The antibody Fv covered an arginine-rich surface of an HTH marR-type domain-containing protein from Micrococcales, spanning an exposed helix, two strands and the loop between them. All structures and binding effects described here were model predictions, and experiments might show something different.

Target sequence: MRLLDALVAASDALSVSEIAEAVGVDQPRASRLVQQSTQMGLVAREPDPDDARRTRVRLTPEGEKLISSFRGRRRDAVRSALESFTEAERADLARLLAKFAEAWPRD

Starting design: VH: QVQLQESGPGLVKPSQTLSLTCSFSGFSLSSSSNGVGWIRQPSGKGLEWLAHIYSDGDTDYNPSLKSRLTISKDTSKNQVSLKITSVTAADTAVYFCARLDTDSPFFFSWGQGTLVTVSS VL: DIQMTQSTSSLSASVGDRVTITCRASQSINNQLNWYQQKPGKAVKLLIYWASYLESGVPSRFSGSGSGTDYTLTISSLQQEDFATYFCQQSFSLPWTFGQGTKLEIK

Folding the sequences together gives this model.
């Protein structure tokens, strides 16, 4: 799932090295994830438009469907968790999350 | 330029362990994308992929031979080794090593091959 | 395992001929098909990757085409140095597998 999340976040095909960085693994492990996901029909390899000897990786329609399903379940879980919060508490949570995100170290 | 060269025993007796070494230059297994693989060809027959190893020591083996194969590397010597245990006449072949890459998963530089004969 | 079939094991042609060598995969391999040239006593040489991309230093008379399960290697005007055995190989799924080879003999 981390591979699919990285591809959704990029909104474009990624190289093996870019996947390795986004997932937090070395390149051989990223290559293994790509191999497995390809065999499951969730991603597809394509030649890099700038250098066809190199590989880029893109979600398939099936991979997009799968990650969309996971994100929907995550959204429903968040909605369920927030059902016990008042509107004021939700506003405070949004403000505090924004403050936290603003303070987070950037690349 | 990239070069690879296989070395092996030439002749091995049945039931023994076959050991092969690939010595290479022009690339390094200290670079995170590089790998080396082994392919064999029995006389007058096609090519069979055996195994490969990447820079981090990660490996893949042909499942038909997996229980008998061990691939390893010595990064400082630019060498990759393959061992095949319990050999039979079916293991008689020319053995090639070849370079591959995590970004380019095909064999784009090969050695000349070394013949190994399994015979009593 | 994906079987790769080269239906012609041996092929005779004259210098100047157009030669076509075929390769069939037992399932779709999304153009992850490579072509190699083997001459006796020499290192195997990569000719084509991604079904149709020519490796550096390979003469332009070589070309590849195909998709899905059916792939071809074409030599547009056969030269004497093209006497060799040609193998296709899929890199879509492990174990990576090769065709049985097509030996090209020059009359």
């Amino acid at each position: 799932m981390r591979l699919l999340d990285a591809l959704v976040a990029a909104s474009d095909a990624l190289s093996v090295s870019e996947i390795a960085e986004a997932v937090g693994v070395d390149q051989p492990r990223a290559s293994r994830l790509v191999q497995q996901s390809t065999q499951m029909g969730l991603v597809a390899r394509e030649p890099d438009p700038d250098d066809a000897r190199r590989t880029r990786v893109r979600l398939t329609p099936e991979g997009e469907k799968l990650i969309s399903s996971f994100r929907g379940r995550r959204r429903d879980a968040v909605r369920s968790a927030l059902e016990s919060f008042t509107e004021a508490e939700r506003a405070d949570l949004a403000r505090l999350l924004a403050k936290f995100a603003e303070a987070w170290p950037r690349d | 330029q990239v070069q690879l060269q296989e070395s092996g025993p030439g002749l091995v007796k049945p039931s023994q362990t076959l050991s092969l070494t690939c010595s290479f230059s022009g690339f390094s297994l200290s670079s995170s994308s590089n790998g080396v693989g082994w392919i064999r060809q029995p006389s007058g027959k096609g090519l069979e992929w055996l195994a490969h190893i990447y820079s981090d020591g990660d490996t893949d083996y042909n499942p038909s031979l997996k229980s008998r194969l061990t691939i390893s590397k010595d990064t400082s010597k630019n060498q990759v080794s393959l061992k095949i245990t319990s050999v039979t006449a079916a293991d008689t072949a020319v053995y090639f090593c070849a370079r591959l890459d995590t970004d380019s998963p095909f064999f784009f530089s090969w050695g000349q091959g070394t013949l190994v004969t399994v015979s009593s | 395992d994906i079987q790769m079939t080269q239906s012609t094991s041996s092929l005779s042609a004259s210098v100047g001929d157009r030669v076509t060598i075929t390769c069939r995969a037992s399932q779709s391999i999304n153009n992850q098909l490579n072509w190699y040239q083997q001459k006796p006593g020499k290192a195997v040489k990569l000719l084509i990757y991604w079904a149709s991309y020519l490796e550096s230093g390979v003469p332009s008379r070589f070309s590849g085409s195909g998709s899905g399960t059916d792939y071809t290697l074409t030599i547009s005007s056969l030269q004497q140095e093209d006497f060799a055995t040609y193998f296709c190989q899929q890199s879509f799924s492990l174990p990576w597998t090769f065709g049985q080879g097509t030996k090209l003999e020059i009359k």

Residues were numbered sequentially along each chain, not by an antibody scheme. Binder residues are marked heavy or light, and all others belong to the target. In the starting design, CDR-H2 faced the target helix at P28 and R32, CDR-H3 reached from Q27 to the stretch from R53 to T55, and the light chain covered Q35 to Q39, R45 to P47, A52 and R53.

The first candidate combined heavy Y54F in CDR-H2 with light Q32E in CDR-L1. The tyrosine had rested against target P28, and the glutamine against target R45. The pair was predicted to be favorable for binding and became the current lead. Heavy F54 kept the P28 contact, light E32 added a salt bridge to its packing against R45, and light S93 gained a hydrogen bond to Q39. Pairing a carboxylate with the arginine was a plausible source of the gain, although neither change was tested alone.

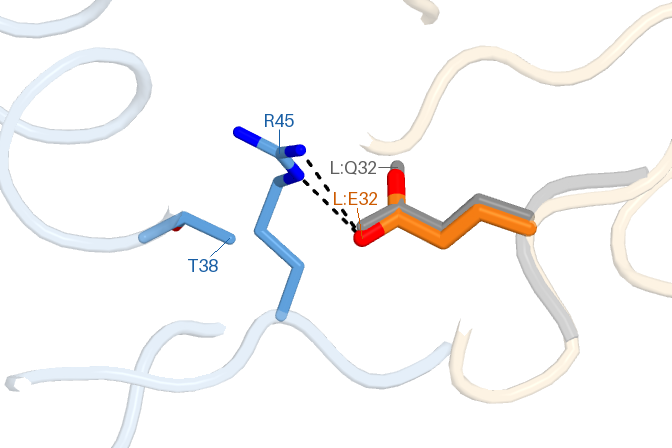
Light Q32E is shown with target T38 and R45, with the old side chain in gray, the new one in orange and target residues in blue. Only one of the repeated predictions is pictured each time, with dashes for its possible hydrogen bonds; only those that persist from model to model count as bonds in the text.

Heavy P105G replaced a CDR-H3 proline that only grazed target T55. For this variant, predicted affinity fell relative to the current lead, and the proline was retained. The glycine made no stable contact, and heavy S104 lost its hydrogen bond to the R53 backbone while heavy T102 gained a backbone hydrogen bond to target S31. The proline probably served to hold the loop in shape, which a flexible glycine would do poorly.

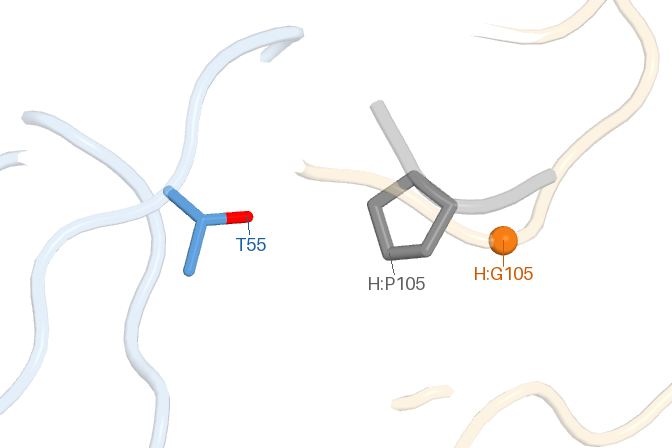
Heavy P105G is shown with target T55.

Light L94Q altered a CDR-L3 leucine that lay against Q35 on the target helix. Modelled binding was essentially preserved, and the change was not kept. The glutamine maintained the packing and added a hydrogen bond to Q35, which may have done little more than replace bonds to water.

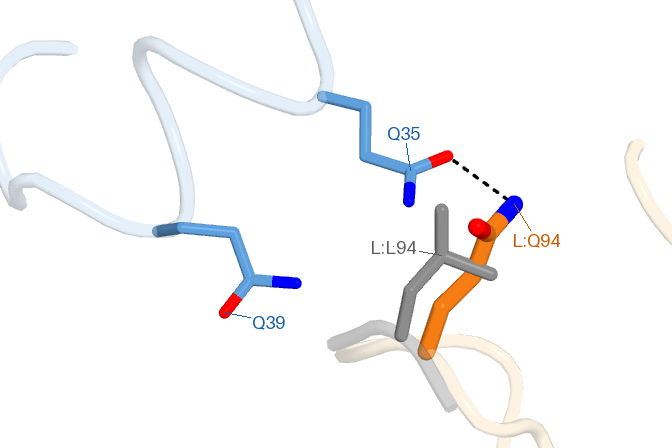
Light L94Q is shown with target Q35 and Q39.

Heavy S31D replaced a CDR-H1 serine that had no lasting contact with the target. With this change, the predicted hold on the target tightened, and the candidate became the current lead. The aspartate also made no stable contact, and the hydrogen bond from light S93 to Q39 disappeared. The contacts did not explain the gain, though longer-range attraction to the target's arginines was one possibility.

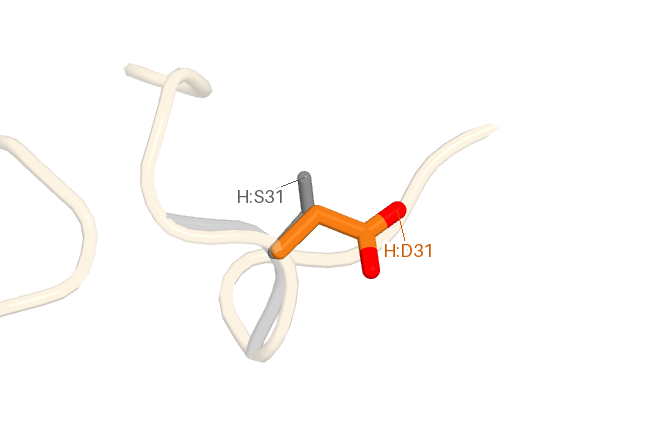
Heavy S31D is shown, with no target residue near enough to be drawn.

The next candidate paired light Y49F in the framework with light F92Q in CDR-L3. The tyrosine had contacted target A52 and R53, while the phenylalanine had leaned on T38 and used its backbone to hydrogen-bond to Q35 and R45. The pair had no appreciable computed effect on binding and was set aside. Both replacements kept those contacts, and light Q92 added a hydrogen bond to the T38 backbone. That addition may have been offset by the loss of heavy F106 packing against R53 and of a salt bridge that heavy D101 made to R54 in the current lead.

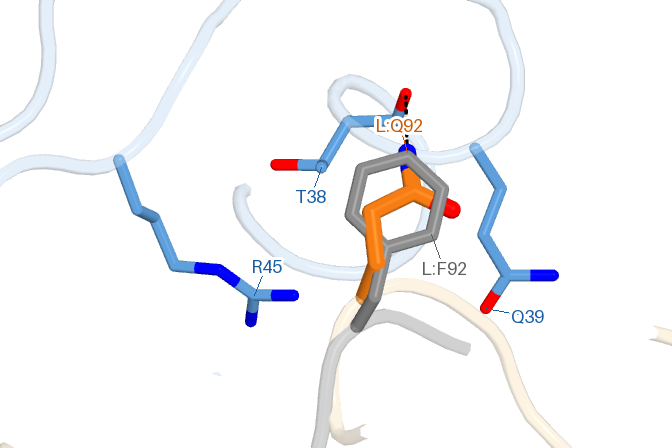
Light F92Q is shown with target T38, Q39 and R45.

Light N30D in CDR-L1 was combined with light Y53L in CDR-L2. The asparagine had hydrogen-bonded to the backbone of target R45, and the tyrosine had covered P47 and A52. Predicted affinity fell sharply, and neither change was kept. The aspartate made no stable contact, and the leucine only brushed P47 and A52. Aspartate lacks the amide that can donate a hydrogen bond to a backbone carbonyl, and leucine lacks a flat ring to lay against proline. Either loss could have mattered, and their shares could not be separated.

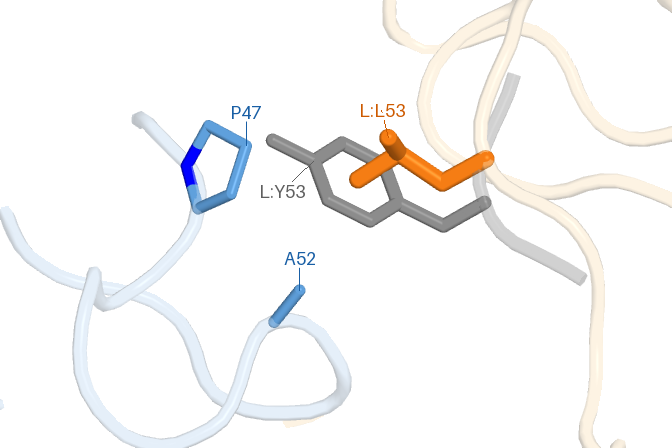
Light Y53L is shown with target P47 and A52.

Light Y49E and light S93Y replaced the tyrosine lying against target A52 and R53 and the CDR-L3 serine touching Q39. Binding was predicted to be roughly preserved, so the current lead stood. Light E49 made only marginal contact and formed no salt bridge with R53, whereas light Y93 kept the Q39 packing and hydrogen-bonded to that residue's backbone. Light W50 gained packing against A52 and T55, and heavy D101 lost its bridge to R54. Gains and losses may have cancelled.

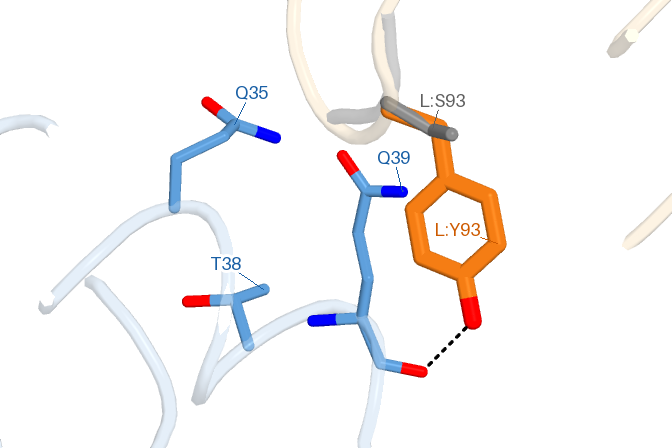
Light S93Y is shown with target Q35, T38 and Q39.

Light S93N changed the same serine beside target Q39, this time alone. The modelled hold on the target was about the same, and the serine stayed. The asparagine touched Q39 without adding a bond, consistent with a position that placed few demands on its side chain.

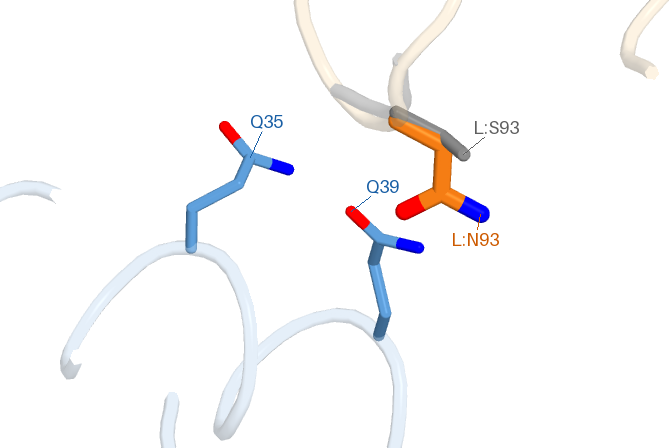
Light S93N is shown with target Q35 and Q39.

Light W50K replaced a CDR-L2 tryptophan that spanned target R45, E46 and P47 and hydrogen-bonded to the A52 backbone. The change was computed to be unfavorable for binding and was dropped. The lysine bonded to the backbones of A52, R53 and R54 but packed only against P47. The heavy chain also lost the heavy D101 bridge to R54, the backbone-to-backbone bond between heavy D103 and T55, and the heavy F106 contact with R53. The added hydrogen bonds apparently could not replace a broad ring, and a positive charge may have been poorly suited to the nearby arginines.

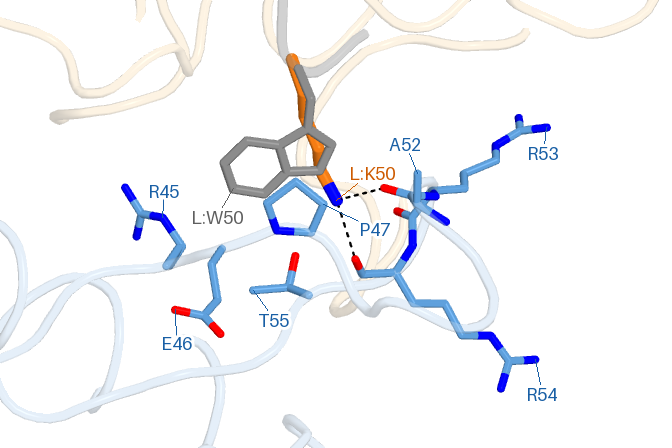
Light W50K is shown with target R45 to P47 and A52 to T55.

Heavy F108Y added a hydroxyl to a CDR-H3 ring that rested against target R53. Predicted affinity stayed about level, and the change was not adopted. The tyrosine only skimmed R53, and heavy D101 lost its bridge to R54, suggesting that neither interaction contributed much.

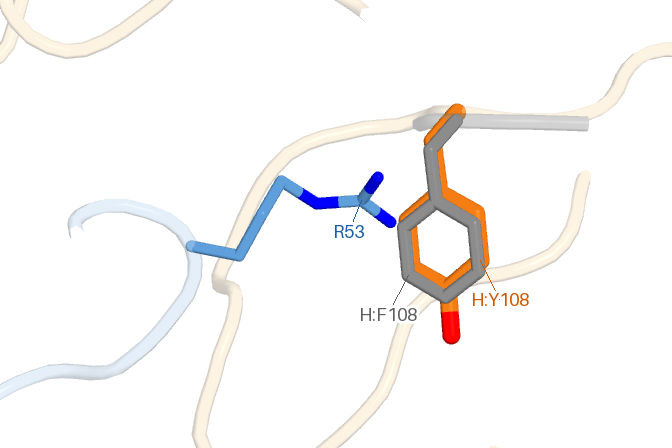
Heavy F108Y is shown with target R53.

Light W50M placed a methionine where the tryptophan had covered target R45 to P47 and bonded to the A52 backbone. Modelled binding was impaired, and the tryptophan was retained. The methionine contacted R45, P47 and T55 but gave up E46 and the hydrogen bond. Light N30 lost its bond to R45, light Y49 its contact with A52 and heavy D103 its contact with V16, although other CDR-H3 residues gained packing against V16, R45 and R53. Since a charged and a nonpolar flexible side chain both fell short, the size and flatness of the indole probably mattered.

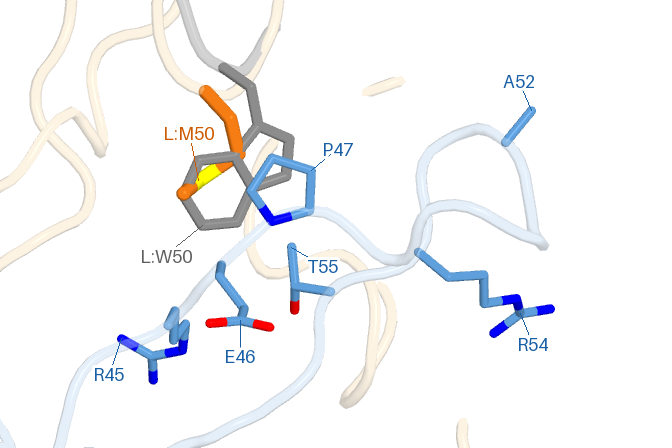
Light W50M is shown with target R45 to P47, A52, R54 and T55.

Heavy D103H changed a CDR-H3 aspartate that lay against target V16 and R54 and made backbone hydrogen bonds with T55. The predicted hold was essentially unchanged, and the current lead stood. The histidine kept these contacts and added hydrogen bonds to S17, Q27 and R54, while heavy D101 lost its bridge to R54. The backbone pairing and packing common to both residues may have counted for more than side-chain charge.

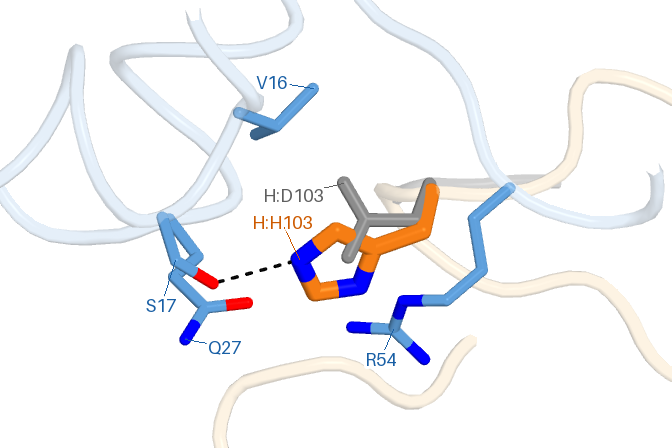
Heavy D103H is shown with target V16, S17, Q27 and R54.

Heavy D56T replaced a CDR-H2 aspartate that touched target D26 and P28, with its negative charge close to that of D26. The change was predicted to be unfavorable and was not kept. The threonine still touched both residues, but heavy D58 now contacted P28 and sat near D26, and light S93 lost its contact with Q39. The repulsion thus seemed to have passed to another aspartate, which may partly account for the result.

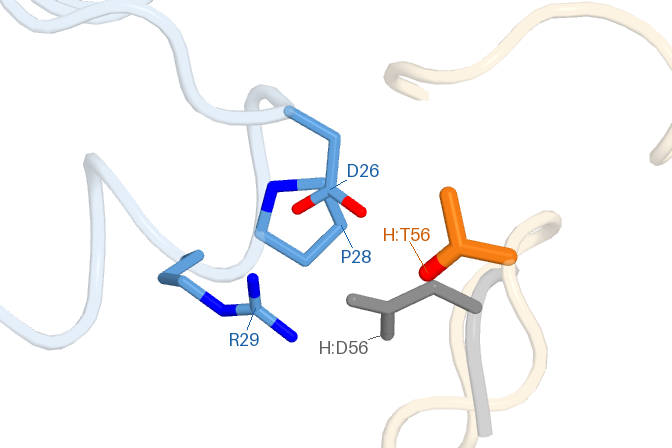
Heavy D56T is shown with target D26, P28 and R29.

Heavy G35I introduced a branched side chain at a CDR-H1 glycine that made no stable target contact. Predicted affinity rose, and the candidate became the current lead. The isoleucine did not engage the target either, but heavy F54 and heavy D58 gained packing against R32, while heavy D56 lost its packing against D26 and heavy T102 against P28. The added bulk probably acted indirectly, by settling CDR-H2 around R32.

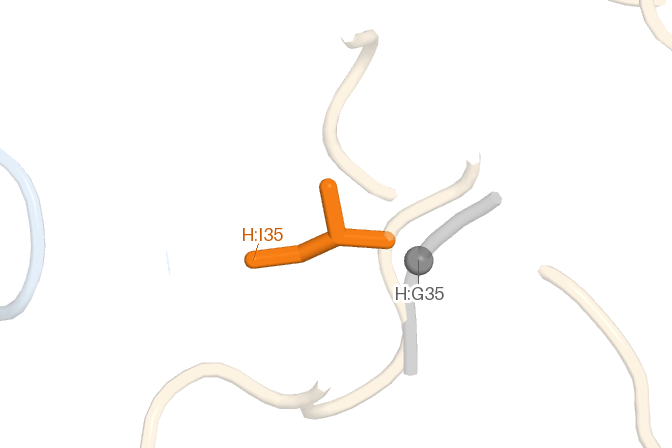
Heavy G35I is shown, with no target residue near enough to be drawn.

Heavy F106L was combined with light S93Y. The CDR-H3 phenylalanine had lain against target R53, and the serine against Q39. Computed binding was about preserved, and the pair was not adopted. The leucine scarcely reached R53, and the tyrosine kept the Q39 contact. Both changes may have been nearly neutral, or small opposing effects may have balanced.

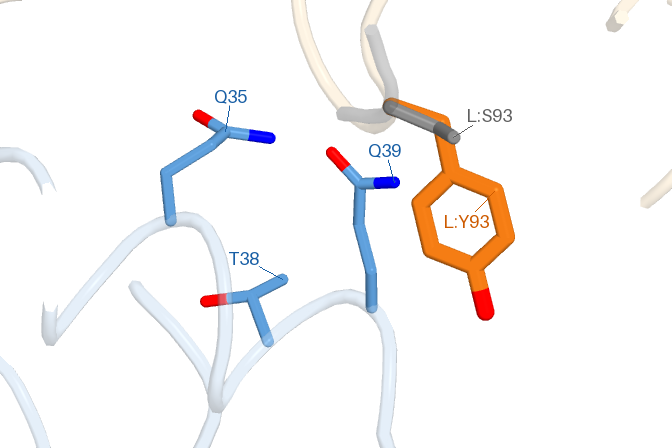
Light S93Y is shown with target Q35, T38 and Q39.

The best design overall carried heavy S31D, heavy G35I, heavy Y54F and light Q32E. It was predicted to bind far better than the starting design, and its interface was modelled with confidence.

Final design: VH: QVQLQESGPGLVKPSQTLSLTCSFSGFSLSDSSNIVGWIRQPSGKGLEWLAHIFSDGDTDYNPSLKSRLTISKDTSKNQVSLKITSVTAADTAVYFCARLDTDSPFFFSWGQGTLVTVSS VL: DIQMTQSTSSLSASVGDRVTITCRASQSINNELNWYQQKPGKAVKLLIYWASYLESGVPSRFSGSGSGTDYTLTISSLQQEDFATYFCQQSFSLPWTFGQGTKLEIK

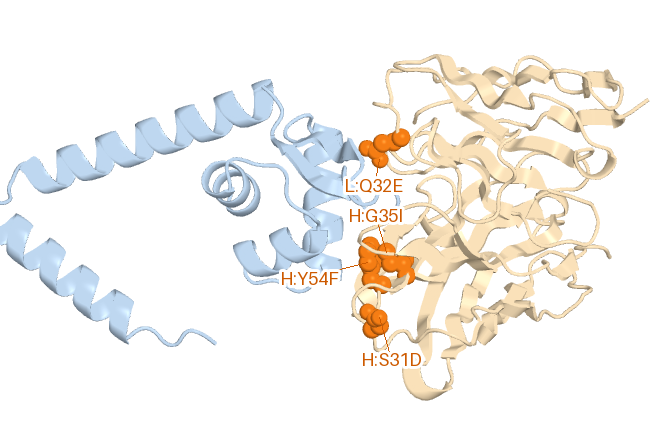
The final complex is shown with the target in pale blue, the binder in pale orange and the side chains that differ from the start as orange spheres.

Taken together, the predictions favored a binder that met this target's arginines with acidic side chains and covered its prolines with aromatic rings. In the best design, heavy D58 and heavy D60 paired with R32, light E32 with R45, light E55 with R53 and heavy D103 with R54, although histidine served about equally at that last position. Heavy F54 covered P28 and R32, and light W50 and light Y53 covered the region around P47, with light N30 bonding to the R45 backbone. The models also favored residues with little or no direct contact: aspartate at heavy 31, isoleucine at heavy 35 and proline at heavy 105.

The replacements tried at light 49, 92, 93 and 94 and at heavy 106 and 108, some only in pairs, made little predicted difference, even where they added hydrogen bonds. The predictions argued against exchanging light W50 for a flexible side chain, putting glycine at heavy 105, or replacing heavy D56 with threonine despite its nearness to target D26. They argued most strongly against giving up the light N30 amide and the light Y53 ring together.